A binder for this site has to cover exposed nonpolar side chains while accommodating the charged groups beside them, which are costly to strip of water. The target is a SiaC family regulatory phosphoprotein domain-containing protein from Bacteroidota, and the binder is a 65-residue minibinder that meets it with two helices.

The target sequence: MSPTKNTPEILLNPEGIIRIRGRSIHENVIVFFAPVEDWITQYIINPASVTCVDMNLEYCNSASAKVLIHVLQKITYVSLKNKKFIFNWYYEDGDDDILERGEYFAAILDVPFNFIKIS

The starting binder: DEENERERAENQFEAKIEIFIIVFDAREEFRRRVRSSDDDDSDARIDAFRSYFLYLFLALIKLLQ

Here is the predicted structure of the unmutated complex.
Amino acid sequence: MSPTKNTPEILLNPEGIIRIRGRSIHENVIVFFAPVEDWITQYIINPASVTCVDMNLEYCNSASAKVLIHVLQKITYVSLKNKKFIFNWYYEDGDDDILERGEYFAAILDVPFNFIKIS
Amino acid sequence: DEENERERAENQFEAKIEIFIIVFDAREEFRRRVRSSDDDDSDARIDAFRSYFLYLFLALIKLLQ
């Protein structure tokens, strides 16, 4: 899915690569993410051995955060198939707001994130 | 049984999200009020309180468990 100024770029690869990049402030966030959730529902039936999720968000409002947290929770279900997941949270150096956003998500999901500083 | 435990885990997960929404919205309201003031220390105050809101959130979700 291509990004807009209010919606992120999303890459969904069945080989276990999921990327979410950009801004998520659109009011129709549930509609925007519905096909992503559908894809993940099918993917976790027979997932790749390692599912790597890269998250590089410039901004994410509370409605988008709620939807994204549910998407990430569904991805953790690969563990029920004895497969692995890796969550990578990217943040700009000095952007403590984005870094702490990832810390909120990791605490809600109760899984470890790799926090990767950009520049 | 397993079905009841799964349902409780899902309820706790949803409760954590609701607490997140409340804490995050309060943090953003606090940020707006501080930035609207003509206070030379406003950026430093926002930075000082950012980690407090995260700590408060972590303490609150600990009470759920």

On the target, A65, I69, Y104, I108 and L109 offer nonpolar surface, K66 and R101 carry positive charge, and D96, D97 and E100 form an acidic patch. Every structure and binding effect here, however plausible, is computed rather than measured. Each variant is made from the best design so far and compared with it.

Does F13W+S51G+F53H make a better or a worse binder? A far worse one is predicted. Binder F13 starts out against target I69, H70, Q73, I108 and L109, while S51 and F53 only graze the target. The variant cannot be placed reliably, so the cause is uncertain: tryptophan may be too bulky, or glycine may loosen the second helix.

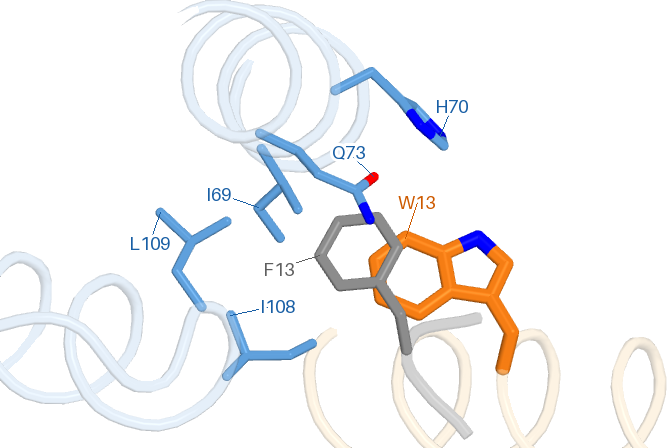
F13W beside target I69, H70, Q73, I108 and L109, with the old side chain gray, the new one orange and target residues blue. Only one of the repeated predictions is pictured each time, with dashes for its possible hydrogen bonds; the text goes by what most predictions agree on, which may be fewer bonds.

Will E14D+K16E let the binder engage the target more strongly? No, much less strongly, by prediction. Binder E14 normally hydrogen-bonds to target H70, and binder K16 rests on target I108. No dependable structure emerges, but aspartate may fall short of the histidine, and the new glutamate may repel target D110.

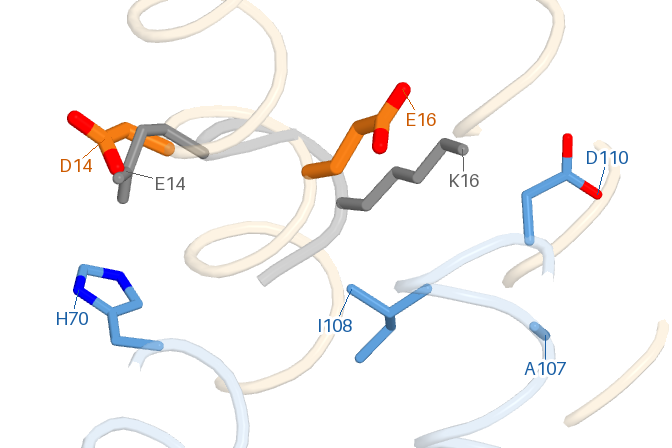
K16E and E14D with target H70, A107, I108 and D110.

Does R27H+R31K make this a weaker binder? No, predicted binding is about unchanged. Binder position 27 trades salt bridges with target D97 and E100 for hydrogen bonds to target E100 and Y104, while binder K31 pairs with both acids. The exchanges appear to balance, and the starting design stays.

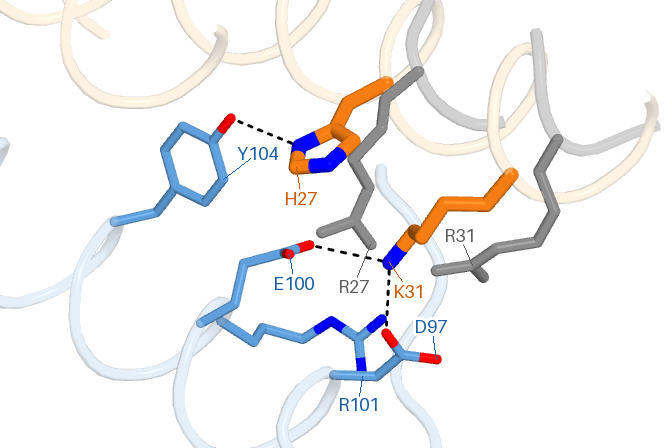
R27H and R31K with target D97, E100, R101 and Y104.

Does I17V+F53M+F57L strengthen, weaken or preserve binding? It weakens it greatly, by this estimate. Beforehand, binder I17 lies against target K66 and I69, and binder F57 against target Y104 and I108. Smaller side chains may leave gaps there, though the variant yields no trustworthy arrangement to inspect.

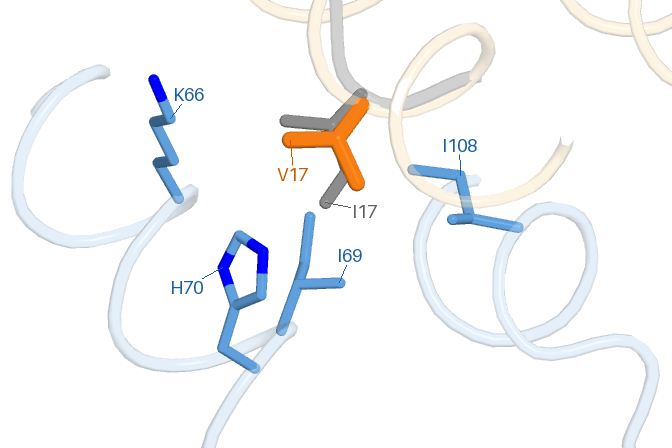
I17V with target K66, I69, H70 and I108.

Is the binder better or worse with I21E+F53Y+L54F? Worse, as computed. Binder position 21 leaves target S62 for a salt bridge with target K66. Binder F54 still touches target E103 and Y104 but loses a backbone hydrogen bond with the latter, and binder Y53 remains peripheral. The second-helix changes may cost more than the salt bridge returns.

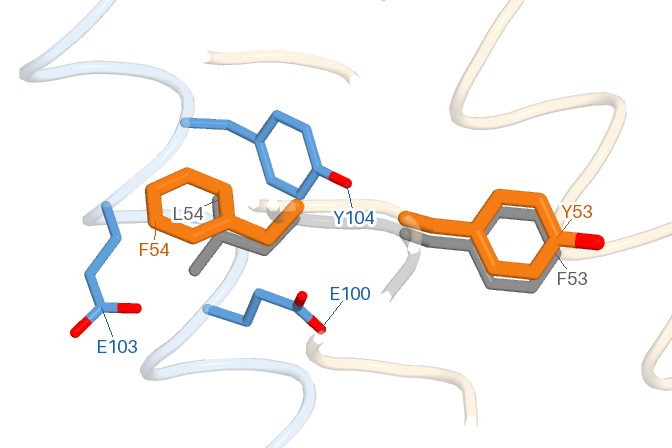
L54F and F53Y with target E100, E103 and Y104.

Will I17V+F24I+F57L give a stronger hold on the target? No, a weaker one is expected. Binder positions 17 and 57 shrink again, and position 24 loses the ring that lies on target R101. Poorer packing is a reasonable guess, although the binding geometry is unresolved.

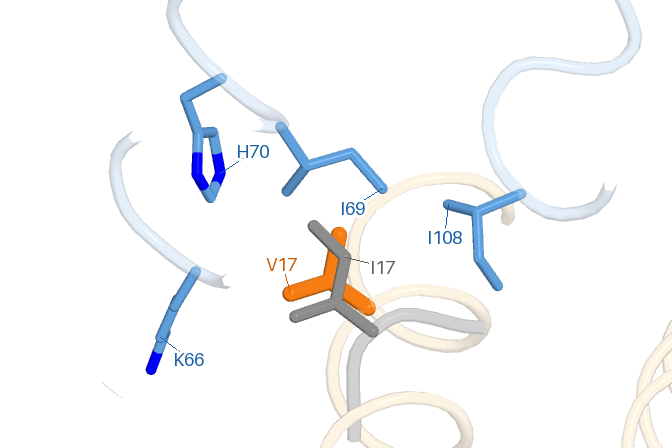
I17V among target K66, I69, H70 and I108.

Does F13L+F20G weaken the binder? Yes, it is predicted to be weaker. Binder L13 reaches only target Q73, and binder G20 hardly meets the surface that phenylalanine covers at target A65, Y104 and I108. Removing both rings probably leaves much of the nonpolar patch unburied.

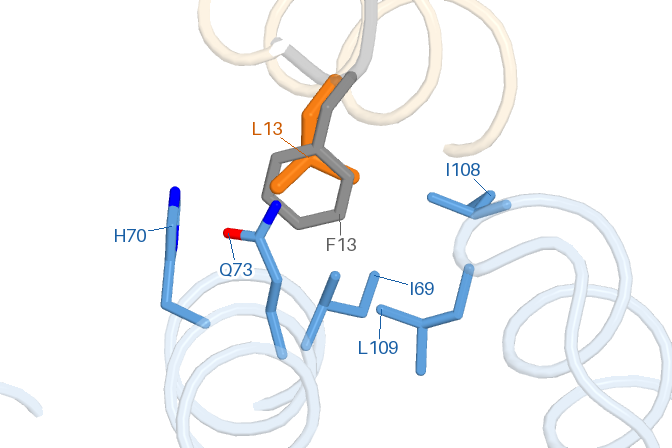
F13L with target I69, H70, Q73, I108 and L109.

What is the best estimate for I21E+R27Y+L54F: stronger, weaker or preserved binding? Stronger, by prediction, and this becomes the best design so far. Binder E21 again pairs with target K66. Binder Y27 hydrogen-bonds to target D97, giving up arginine's salt bridges but also its repulsion from target R101. Binder F54 now keeps the backbone bond and adds target E100. The earlier I21E+L54F variant carries F53Y instead, so gaining Y27, retaining F53, or both may explain the difference.

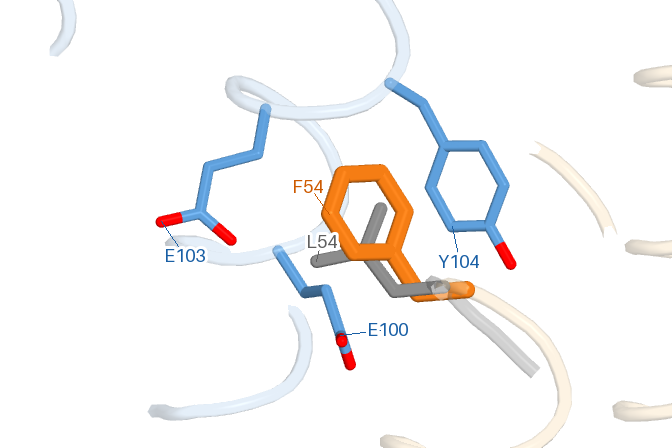
L54F with target E100, E103 and Y104.

Does E10Q+F24M turn this into a better or a worse binder? A better one, as modelled, and both mutations are carried forward. Binder Q10 hydrogen-bonds to target Q73, where glutamate has no steady partner. Binder position 24 shifts from target R101 to Y104, whose ring may suit flexible methionine. Either change could supply the gain.

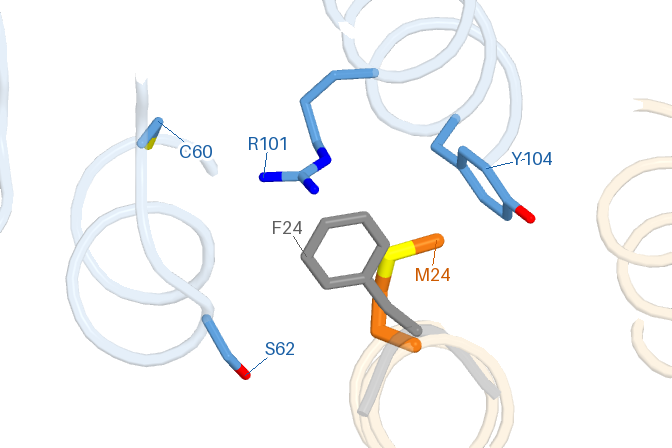
F24M with target C60, S62, R101 and Y104.

Will I17V+D25K+R50A let the binder engage more strongly? No, less strongly, by prediction. Binder V17 exchanges target I69 for H70, and binder K25 finds no lasting partner. Alanine at binder position 50 gives up packing along the acidic patch and a salt bridge with target D96, a plausible part of the loss.

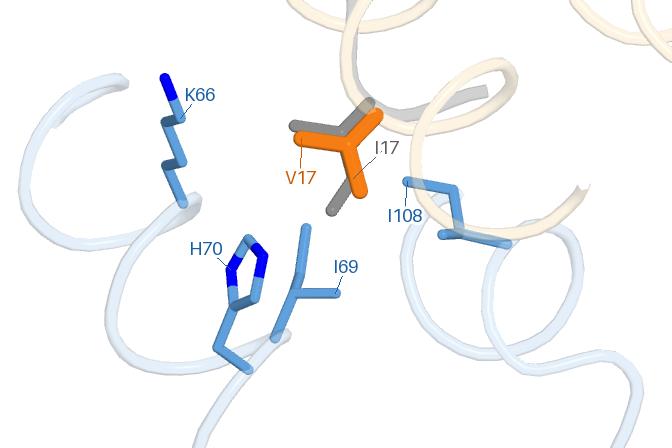
I17V beside target K66, I69, H70 and I108.

Does F20Y+R31K+F54L make a weaker binder? No, a stronger one is predicted, and all three mutations are kept. Binder Y20 still covers target A65, R101, Y104 and I108, though no longer I69, and its hydroxyl may suit this partly polar setting. The restored binder L54 picks up target E100, while position 31 loses its salt bridge with target D97. These contacts do not clearly explain the gain.

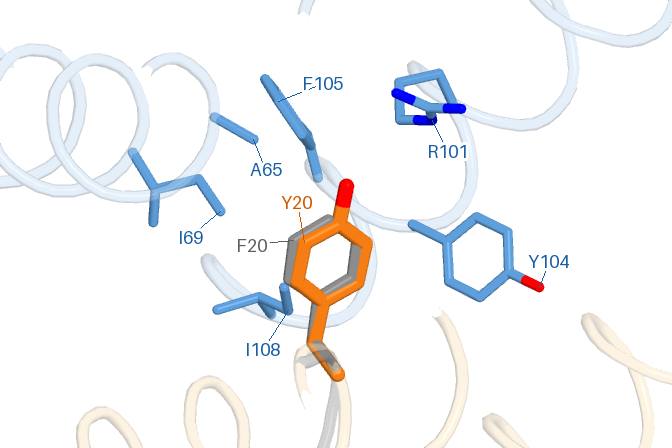
F20Y with target A65, I69, R101, Y104, F105 and I108.

Does E14Y+L54Y strengthen, weaken or preserve binding? It weakens it, by this estimate. Binder Y14 leans on target H70 without glutamate's hydrogen bond, and binder Y54 adds bulk but no new partners. Binder K16 also loses a hydrogen bond that it now makes to the backbone of target A107, so missing polar contacts may be responsible.

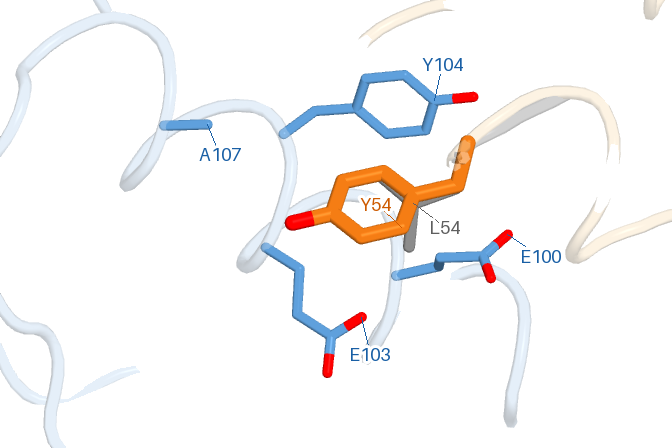
L54Y with target E100, E103, Y104 and A107.

Is the binder better or worse with D47A+S51V? Worse, as computed. Binder position 47 has no steady contact either way, and position 51 still only brushes target E100. Those contacts explain little, but valine is a poor helix former, and the bond from binder K16 to target A107 disappears.

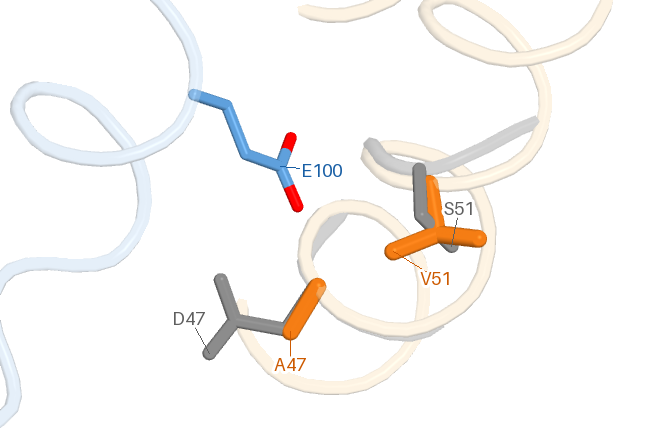
S51V and D47A with target E100.

Will F13Q+F53Y+L54I tighten the binder's hold? No, a far weaker hold is predicted, with no reliable placement. Glutamine puts a polar amide where binder F13 covers target I69, I108 and L109, which is probably costly. Binder F53 and L54 both have backbone hydrogen bonds with target Y104 beforehand, so their replacement may contribute.

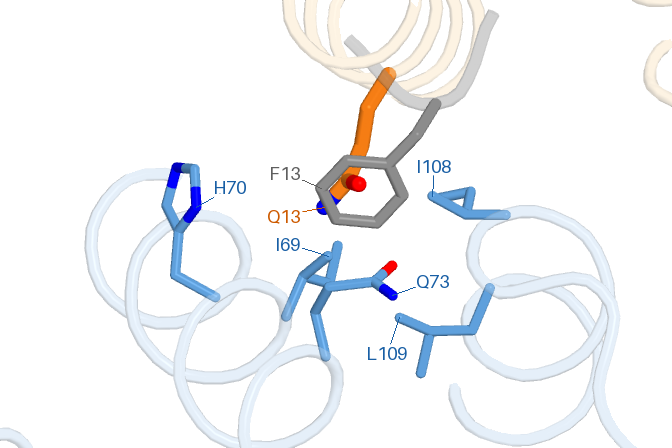
F13Q with target I69, H70, Q73, I108 and L109.

Does S42A+R50A+L54F make the binder weaker? Yes, by prediction. Binder A50 cannot keep arginine's salt bridges with target D96 and E100, binder F54 loses touch with target E100, and position 42 makes no steady contact. A looser grip on the acidic patch is the likely cause.

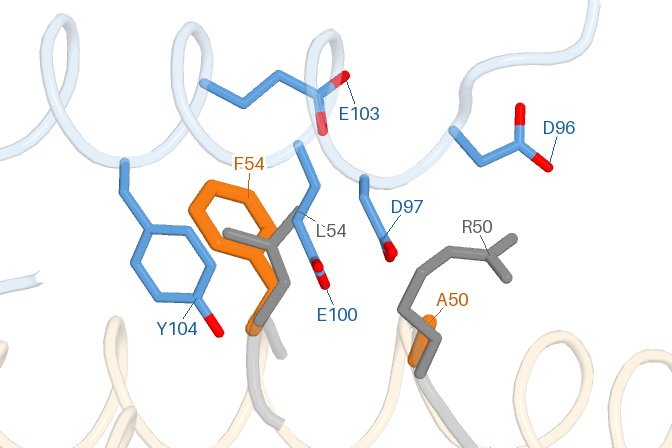
L54F and R50A with target D96, D97, E100, E103 and Y104.

Is binding strengthened, weakened or preserved by I22E+F53Y+L54F? Weakened, by this estimate. Binder positions 53 and 54 keep their partners, and position 22 has none. Elsewhere, binder D47 comes near the like charge of target D96, and binder K16 loses its bond to target A107, suggesting a less favorable seating.

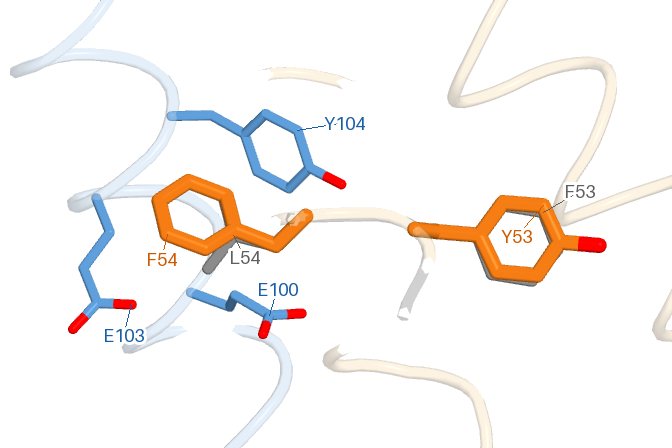
L54F and F53Y beside target E100, E103 and Y104.

Does N4T+I22E+L54F give a better or a worse binder? A worse one, as modelled. Binder positions 4 and 22 stay off the interface, while F54 loses target E100. The repulsion at binder D47 and the broken K16 bond recur without F53Y, which points to I22E, L54F or their combination.

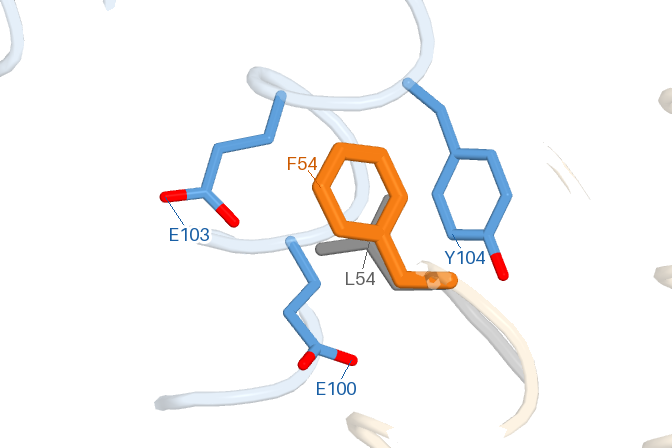
L54F among target E100, E103 and Y104.

Will R50K+F57Y let the binder engage more strongly? No, far less strongly, by prediction. Binder K50 bridges to target D96 and D97 instead of D96 and E100, and binder Y57 stays on target Y104 and I108. Such modest changes do not explain the size of the loss. Arginine's broad charged group may fit better, or the new hydroxyl may be costly to bury.

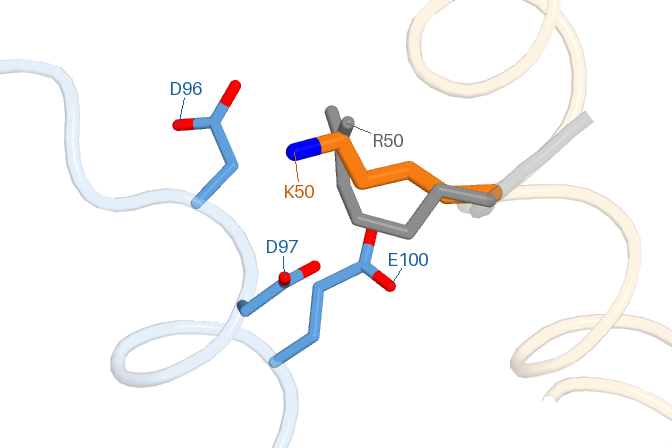
R50K with target D96, D97 and E100.

The best design overall carries E10Q+F20Y+I21E+F24M+R27Y+R31K and is predicted to bind far better than the start.

Its sequence: DEENERERAQNQFEAKIEIYEIVMDAYEEFKRRVRSSDDDDSDARIDAFRSYFLYLFLALIKLLQ

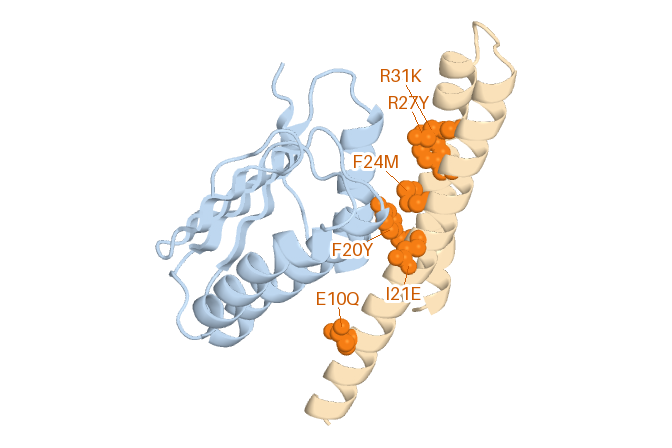
The whole final complex, with the target pale blue, the binder pale orange and side chains that differ from the start as orange spheres.

The predictions favor a nonpolar center with polar partners around it. In the center, binder F13 and I17 cover target I69, an aromatic ring at binder position 20 spans target A65, Y104 and I108, and binder M24, L54 and F57 gather around target Y104. At the rim, binder Q10, E14, K16 and Y27 hydrogen-bond to target Q73, H70, the A107 backbone and D97, respectively. Binder E21 pairs with target K66, and binder R50 with the acidic patch.

The predictions disfavor variants that replace binder F13, R50 or F57, shrink I17, remove the ring at position 20, or disturb the hydrogen bonds of E14 and K16. Extra bulk at position 54 brings no consistent benefit. Because the mutations come in groups, each single-position preference is an inference, but together they favor keeping the nonpolar patch filled and avoiding like charges at its edge.